The target was major outer membrane protein OmpA from Bacteroidales.

Target sequence: MVVEQPKPAPVVEQPQPKKEVVVEPMKQNIFFAINSAKIQDDQQSKIASLVDYMEKHPAAKVSVTGYADVDTGNPRINSKLSEKRANNVAEALKAKGIAADRIKVDYKGDTVQPYNTPKENRVSICIAE

Starting minibinder sequence: GFYAGGYEIIPTKITDTKYIFKLTDLKTGETKDYVADAWPEDPNSTDVMLFDEDMNAIALIEDVSKDEMSNYKN

Here is the predicted structure of the unmutated complex.
């Protein structure tokens, strides 16, 4: 008498509980040369990343804050320079289809130094969330 | 127009937020155009920064308001 062993049943993959994914904010530092508000070519991929993030997250808003290093210029020059740096980033985002009401612009001149070097403080700091 | 820093300065409004400033050097008579933003987030700012075509900051014109600009007309 031969007893046939049952063939192992195929494993039916059960639906896994969906893990909750926390979407991290995107931060991009757009750096500028001394005395310049030009968004240079080597910074453009950062703009593209912000746009991609905003398109994937329709409720997200982006804050853009402009800065100038304290070691060059003076406070009045640096206020206007930081404003232009922030506005140029905002205009670049709008040109790529981001609605103006999703963009908050601010500027600090040289009154706030977010980083430890003058080079890093020539910046527009962008936070999308 | 108005006078500041050895220049005759003639602004031309392009948009609500952008001006072209024609500067004539009073010593040499040379004239050059610059771009300035009057960005709307601070409509009461009294300072105007001039930028060249490559977005380099060229000059700061201090204490210029819409009312003050009209006071420098001929």
């Amino acid at each position: 008498m031969v007893v046939e062993q049952p063939k192992p049943a195929p494993v039916v993959e059960q639906p896994q509980p969906k893990k909750e994914v926390v979407v991290e904010p995107m931060k991009q530092n757009i750096f500028f040369a001394i005395n310049s508000a030009k968004i240079q070519d080597d910074q453009q991929s950062k703009i593209a990343s912000l746009v991609d993030y905003m398109e994937k997250h329709p409720a997200a808003k982006v804050s853009v804050t402009g800065y100038a290093d304290v070691d060059t210029g003076n406070p009045r020059i640096n206020s206007k320079l930081s404003e232009k740096r922030a506005n140029n980033v905002a205009e670049a985002l709008k040109a790529k289809g981001i609605a103006a009401d999703r963009i908050k612009v601010d500027y600090k001149g040289d009154t706030v130094q977010p980083y430890n070097t003058p080079k890093e403080n020539r910046v527009s700091i962008c936070i999308a969330e | 127009g108005f006078y500041a820093g050895g220049y005759e300065i003639i602004p031309t409004k392009i948009t609500d937020t952008k001006y072209i400033f024609k500067l004539t050097d009073l010593k040499t008579g040379e004239t050059k155009d610059y771009v300035a933003d009057a960005w709307p987030e601070d409509p009461n700012s009294t300072d105007v920064m001039l930028f060249d075509e490559d977005m380099n900051a060229i000059a700061l014109i201090e204490d210029v308001s819409k009312d003050e600009m009209s006071n420098y007309k001929n």

All structures and binding outcomes here were predicted by computer, not measured.

The first mutant was p.Glu41Leu/p.Ser45Pro/p.Met55Glu/p.Asp63Arg, all in binder loops. Glu41 had grazed target Asn87, Ser45 had hydrogen-bonded to target Lys80, and Asp63 had formed a salt bridge with target Arg76. Met55 had rested against target Ala37 and Lys38, pairing backbones with Ala37. The predicted binding outlook was strongly negative, and the starting design remained the running best. No reliable pose emerged. An arginine facing target Arg76 may have been repelled, though any of the mutations could have contributed.

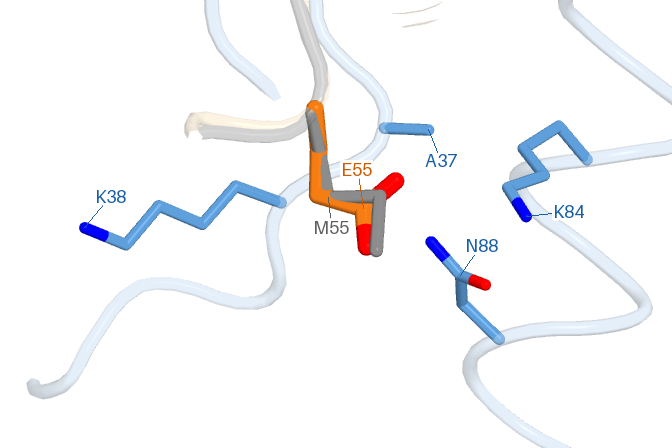
The p.Met55Glu site, with the old side chain in gray, the new one in orange, and target Ala37, Lys38, Lys84 and Asn88 in blue. Throughout, dashed lines are the polar contacts of just the one model drawn; only those that persist from model to model count as bonds in the text.

In p.Glu62Leu/p.Asp63Thr, both original residues had been salt-bridged to target Arg76, with Glu62 also lying against it. The binder was predicted to hold on more loosely than the running best. It could not be placed with confidence, perhaps because neutral side chains no longer balanced the arginine's positive charge.

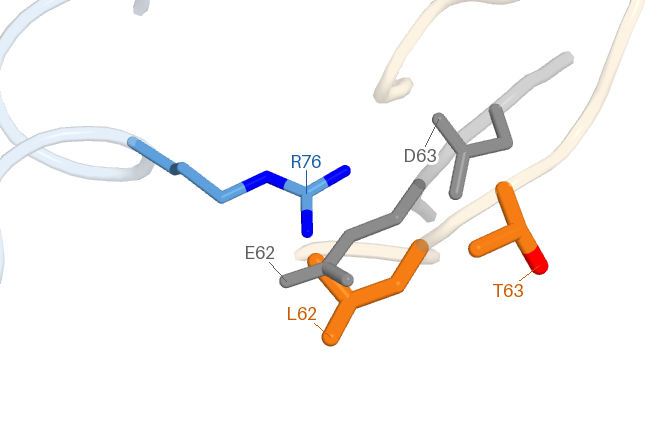
The p.Glu62Leu/p.Asp63Thr mutations beside target Arg76.

Before p.Asp42Arg/p.Ser45Gly/p.Met49Tyr/p.Phe51Tyr, binder Asp42 and Ser45 had hydrogen-bonded to target Tyr107 and Lys80, respectively. On the binder's fifth strand, Met49 had covered target Ile77 and Lys80, and Phe51 target Leu81 and Lys84. With these mutations in place, the modelled binder plausibly bound far worse. Its position was uncertain. The tyrosines may have forced bulk and polar hydroxyls onto a greasy helical surface, but their effect was not isolated.

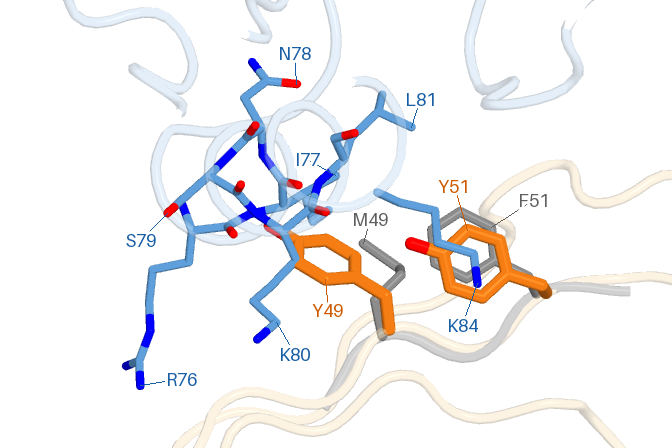
The p.Met49Tyr/p.Phe51Tyr mutations laid onto the earlier pose, with target residues including Ile77, Lys80, Leu81 and Lys84.

The mutation p.Leu60Glu replaced a sixth-strand leucine that had nestled against target Arg76, Ile77 and Lys80. Assessed against the target, it gave a large loss in predicted affinity. No dependable pose was found. Despite the positive charges nearby, this position probably needed a nonpolar side chain to cover the isoleucine and the hydrocarbon stems of arginine and lysine.

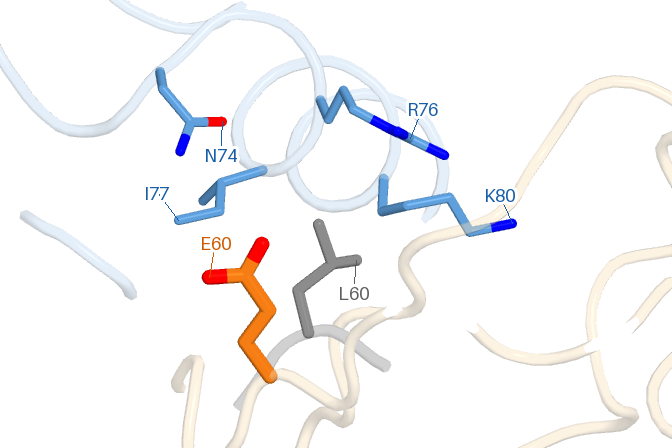
The p.Leu60Glu mutation laid onto the earlier pose, with target Asn74, Arg76, Ile77 and Lys80.

With p.Met55Asp, the change fell on the loop methionine that had touched target Ala37 and Lys38 and paired backbones with Ala37. This mutant was a better predicted binder and became the running best. Asp55 kept those contacts and added a hydrogen bond to target Asn88, while binder Phe51 lost touch with target Leu81. The short carboxylate probably helped by tying the loop to the target's helix.

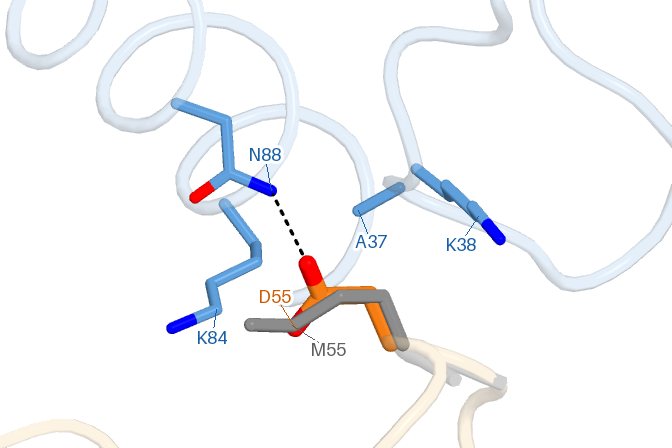
The p.Met55Asp mutation among target Ala37, Lys38, Lys84 and Asn88.

The mutant p.Asp42Lys/p.Ala57Leu altered loop residues: Asp42 had brushed target Tyr107, and Ala57 had made backbone hydrogen bonds with target Asn35. Its computed binding outlook was strongly negative. No convincing complex formed. Leucine may have crowded the close approach that backbone pairing requires, or lysine may have been unwelcome near the target's basic helix.

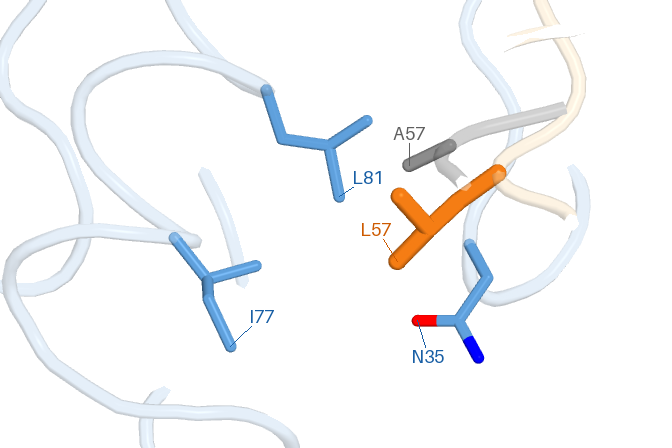
The p.Ala57Leu mutation with target Asn35, Ile77 and Leu81.

In p.Asp47Ser, the original fifth-strand aspartate had formed a salt bridge with target Arg76 and met target Lys80 through packing and a backbone hydrogen bond. The binder was expected to hold on more loosely than the running best. Ser47 kept only the backbone bond, and binder Asp63 also lost its bridge to target Arg76. The lost charge pairing apparently outweighed new contacts from binder Ser45 and Ala57 to target Lys80 and Asn35, respectively.

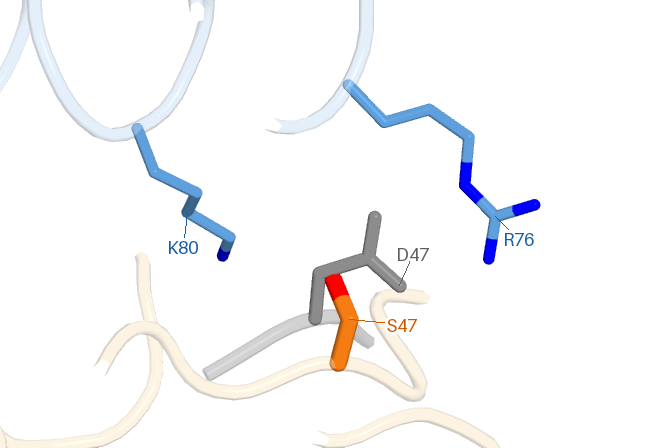
The p.Asp47Ser mutation beside target Arg76 and Lys80.

The mutation p.Ala59Val enlarged a sixth-strand residue with no lasting target contact. With it in place, the modelled binder plausibly bound about the same, and the running best stood. Val59 also stayed clear of the target, which may explain the tolerance. Binder Phe51 regained target Leu81 without evident benefit.

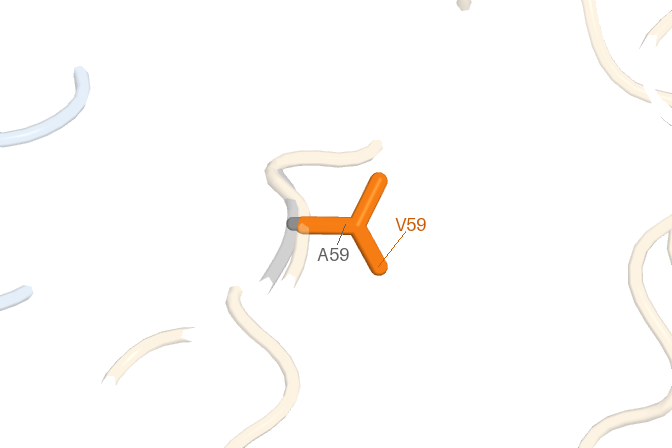
The p.Ala59Val mutation, with no target residue near enough to draw.

Before p.Glu41Ser/p.Met49Gly/p.Asp54Trp/p.Asn56Leu, binder Met49 had lain against target Ile77 and Lys80. In the binder's loops, Glu41 had lacked a steady partner, Asp54 had skimmed target Ser36 and Lys38, and Asn56 target Asn35 and Ser36. The mutant showed a large loss in computed affinity. Its pose was unresolved. Glycine would remove hydrophobic packing and could loosen the strand, making it a reasonable but unproven suspect.

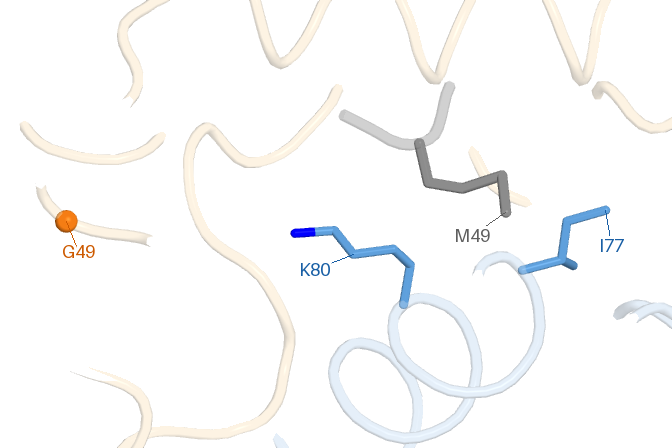
The p.Met49Gly mutation laid onto the earlier pose, with target Ile77 and Lys80.

The mutant p.Asp47Tyr/p.Glu62Tyr replaced strand residues that had been salt-bridged to target Arg76, with Asp47 also contacting target Lys80. It was a worse predicted binder than the running best. The pose shifted: Tyr47 leaned on target Arg76 and Ile77 and hydrogen-bonded to the arginine's backbone, while Tyr62 found no steady partner. Binder Ala59 and Tyr72 reached target Ile77, and binder Phe51 target Leu81. However, binder Leu60 left target Arg76 and Ile77, and binder Asp63 lost its bridge. The new packing seemed a poor substitute for the acidic cluster.

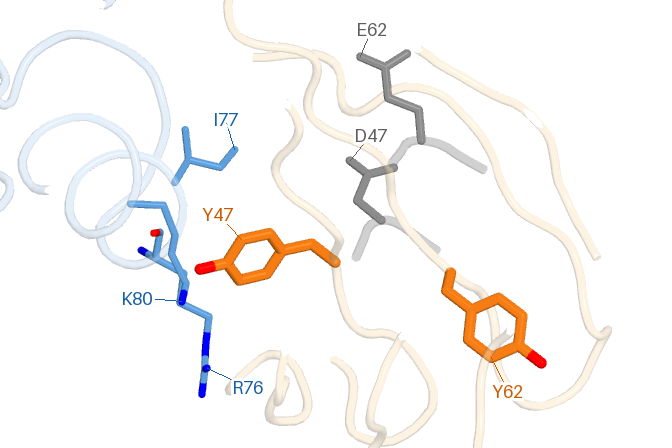
The p.Asp47Tyr/p.Glu62Tyr mutations with target Arg76, Ile77 and Lys80, the old binder laid onto the new pose.

In p.Glu41Gln/p.Ser45Asp/p.Ala57Pro/p.Asp63Asn, Glu41 had made no stable contact, Ser45 had grazed target Lys80, Ala57 had paired backbones with target Asn35, and Asp63 had bridged to target Arg76. The predicted binding outlook was strongly negative. No trustworthy pose remained. Proline lacks a backbone amide hydrogen and may have broken the pairing, while asparagine could not supply the lost charge.

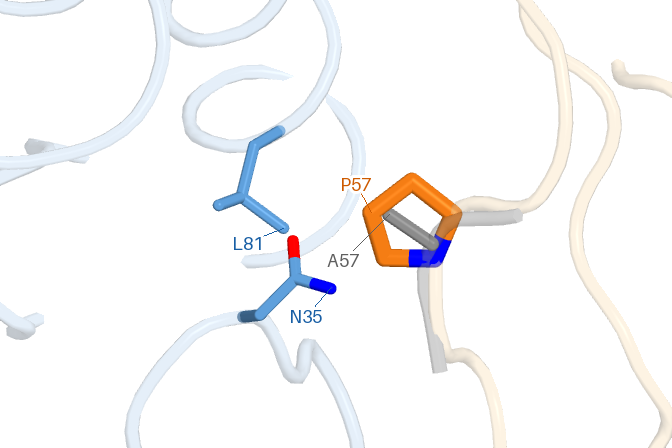
The p.Ala57Pro mutation with target Asn35 and Leu81.

The mutant p.Asn56Gln/p.Ile58Leu/p.Ala59Val/p.Tyr72Phe spanned a binder loop, the sixth strand and the helix. Only Asn56 had reached the target, lightly, at Asn35 and Ser36. The binder was predicted to hold on more tightly and became the running best. Gln56 brushed target Ile34, Asn35 and Ser36, and the other new residues made no steady contact. Elsewhere, binder Asp42 gained a backbone hydrogen bond to target Glu83, binder Ser45 bonded to target Lys80, and binder Phe51 recovered target Leu81. The benefit may have come from subtly reseating the binder. Val59 alone had been neutral, and no single mutation could be credited.

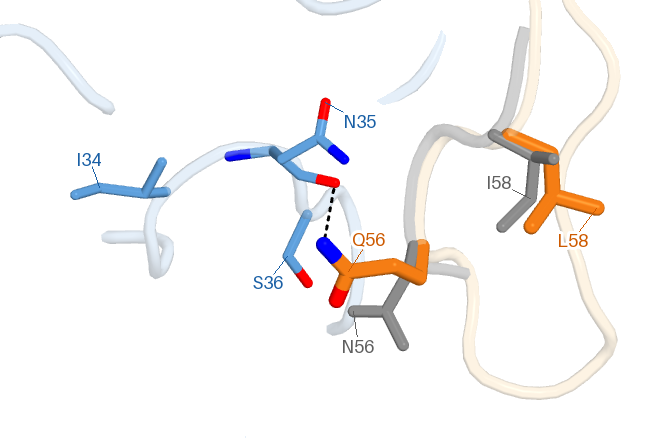
The p.Asn56Gln/p.Ile58Leu mutations with target Ile34, Asn35 and Ser36.

Before p.Trp39Gln/p.Glu41Tyr, binder loop residue Trp39 had rested on target Lys84, and Glu41 had sat near the similarly charged target Glu83. With both mutations in place, the modelled binder plausibly bound better, and it became the running best. Neither new residue engaged the target steadily, and binder Asp42 lost its hydrogen bonds to target Glu83 and Tyr107. Relief of charge repulsion was one possible reason, though removing the tryptophan may also have mattered.

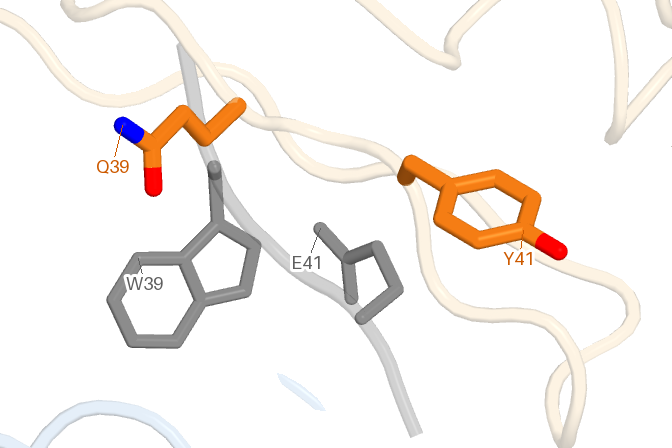
The p.Trp39Gln/p.Glu41Tyr mutations, the old binder laid onto the new pose, with no target residue near enough to draw.

The mutation p.Asp63Glu lengthened a loop side chain that had been salt-bridged to target Arg76. It brought a large loss in predicted affinity. Glu63 kept the bridge, and binder Asp42 regained its bond to target Tyr107, so the contacts did not explain the result. Side-chain length may have mattered here as well as charge.

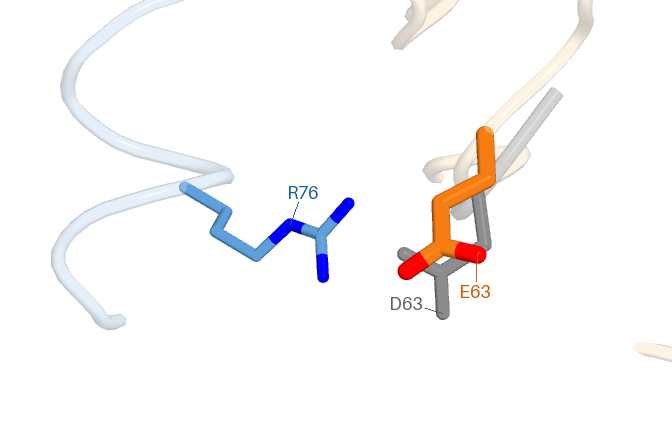
The p.Asp63Glu mutation beside target Arg76.

In p.Thr31Val/p.Gln39Trp, neither the fourth-strand threonine nor the loop glutamine had made lasting target contact. The mutant was a worse predicted binder than the running best. Neither Val31 nor the restored Trp39 engaged the target, leaving the decline unexplained.

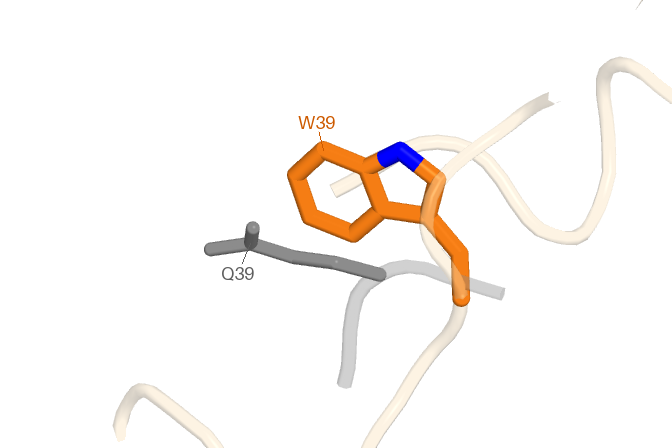
The p.Gln39Trp mutation, with no target residue near enough to draw.

The mutation p.Phe2Tyr added a hydroxyl to a first-strand residue without a steady target partner. Its computed binding outlook was negative. Tyr2 found no partner either, while binder Asp42 gained contacts with target Glu83 and Tyr107. Those gains offered no explanation for the loss.

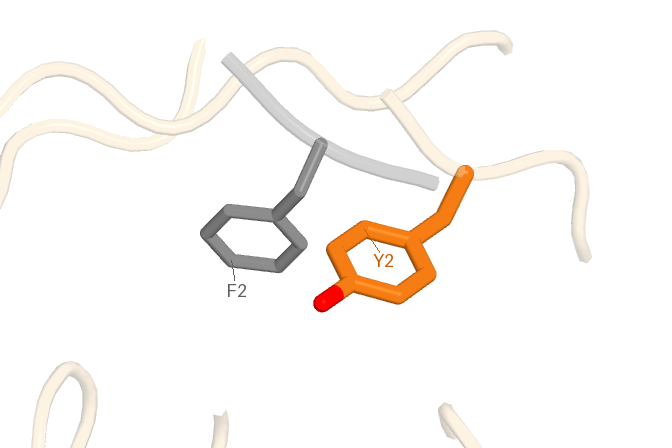
The p.Phe2Tyr mutation, the old binder laid onto the new pose, with no target residue near enough to draw.

Before p.Gln39Trp/p.Asp47Tyr, binder Gln39 had made no stable contact, while Asp47 had bridged to target Arg76 and held target Lys80. The binder was predicted to hold on far more loosely than the running best. Trp39 stayed unengaged, and Tyr47 lay against both target residues without the salt bridge or backbone bond. Binder Ser45 lost its bond to target Lys80, and binder Glu62 its packing against target Arg76. As with the other replacements of Asp47, lost charge pairing probably contributed.

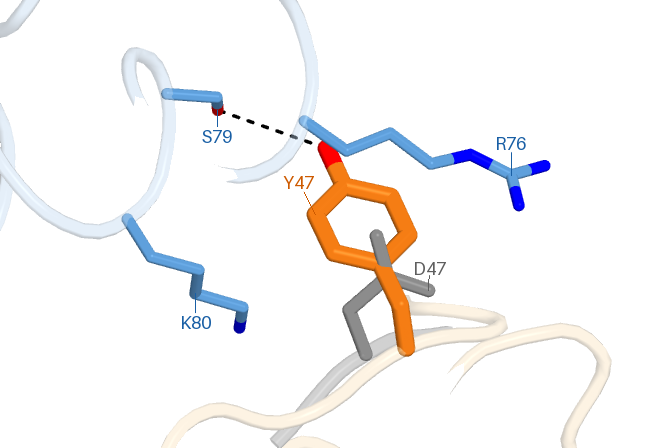
The p.Asp47Tyr mutation with target Arg76, Ser79 and Lys80.

The best design overall carried p.Trp39Gln/p.Glu41Tyr/p.Met55Asp/p.Asn56Gln/p.Ile58Leu/p.Ala59Val/p.Tyr72Phe. It was predicted to bind far better than the start, with a confidently modelled interface.

Final sequence: GFYAGGYEIIPTKITDTKYIFKLTDLKTGETKDYVADAQPYDPNSTDVMLFDEDDQALVLIEDVSKDEMSNFKN

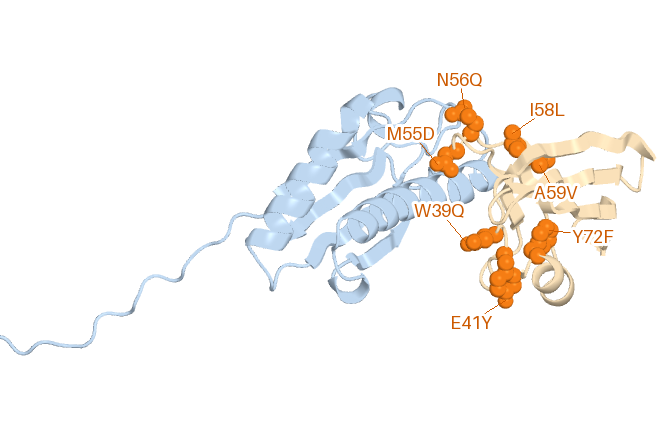
The final complex, with the target in pale blue, the binder in pale orange, and side chains that differ from the start as orange spheres.

The predictions favored a binder that surrounded target Arg76 with acids: Asp47, Glu62 and specifically aspartate at position 63. Beside these, they favored nonpolar Met49, Phe51 and Leu60 over the target's helical patch of Ile77, Leu81 and neighboring basic side-chain stems. Binder Ser45 and Asp42 ended up holding target Lys80 by a hydrogen bond and a salt bridge, respectively. Along the target's loop, the preference was for backbone pairing, from a small Ala57 to target Asn35 and from Asp55 to target Ala37, with that aspartate also reaching target Asn88.

The predictions argued against a charge like glutamate's at binder position 60 and against removing acids around target Arg76. Less certainly, because the mutations came in groups, they disfavored tyrosine or glycine at binder position 49, tyrosine at 51, leucine or proline at 57, tryptophan at 39, and an acid at 41 near target Glu83.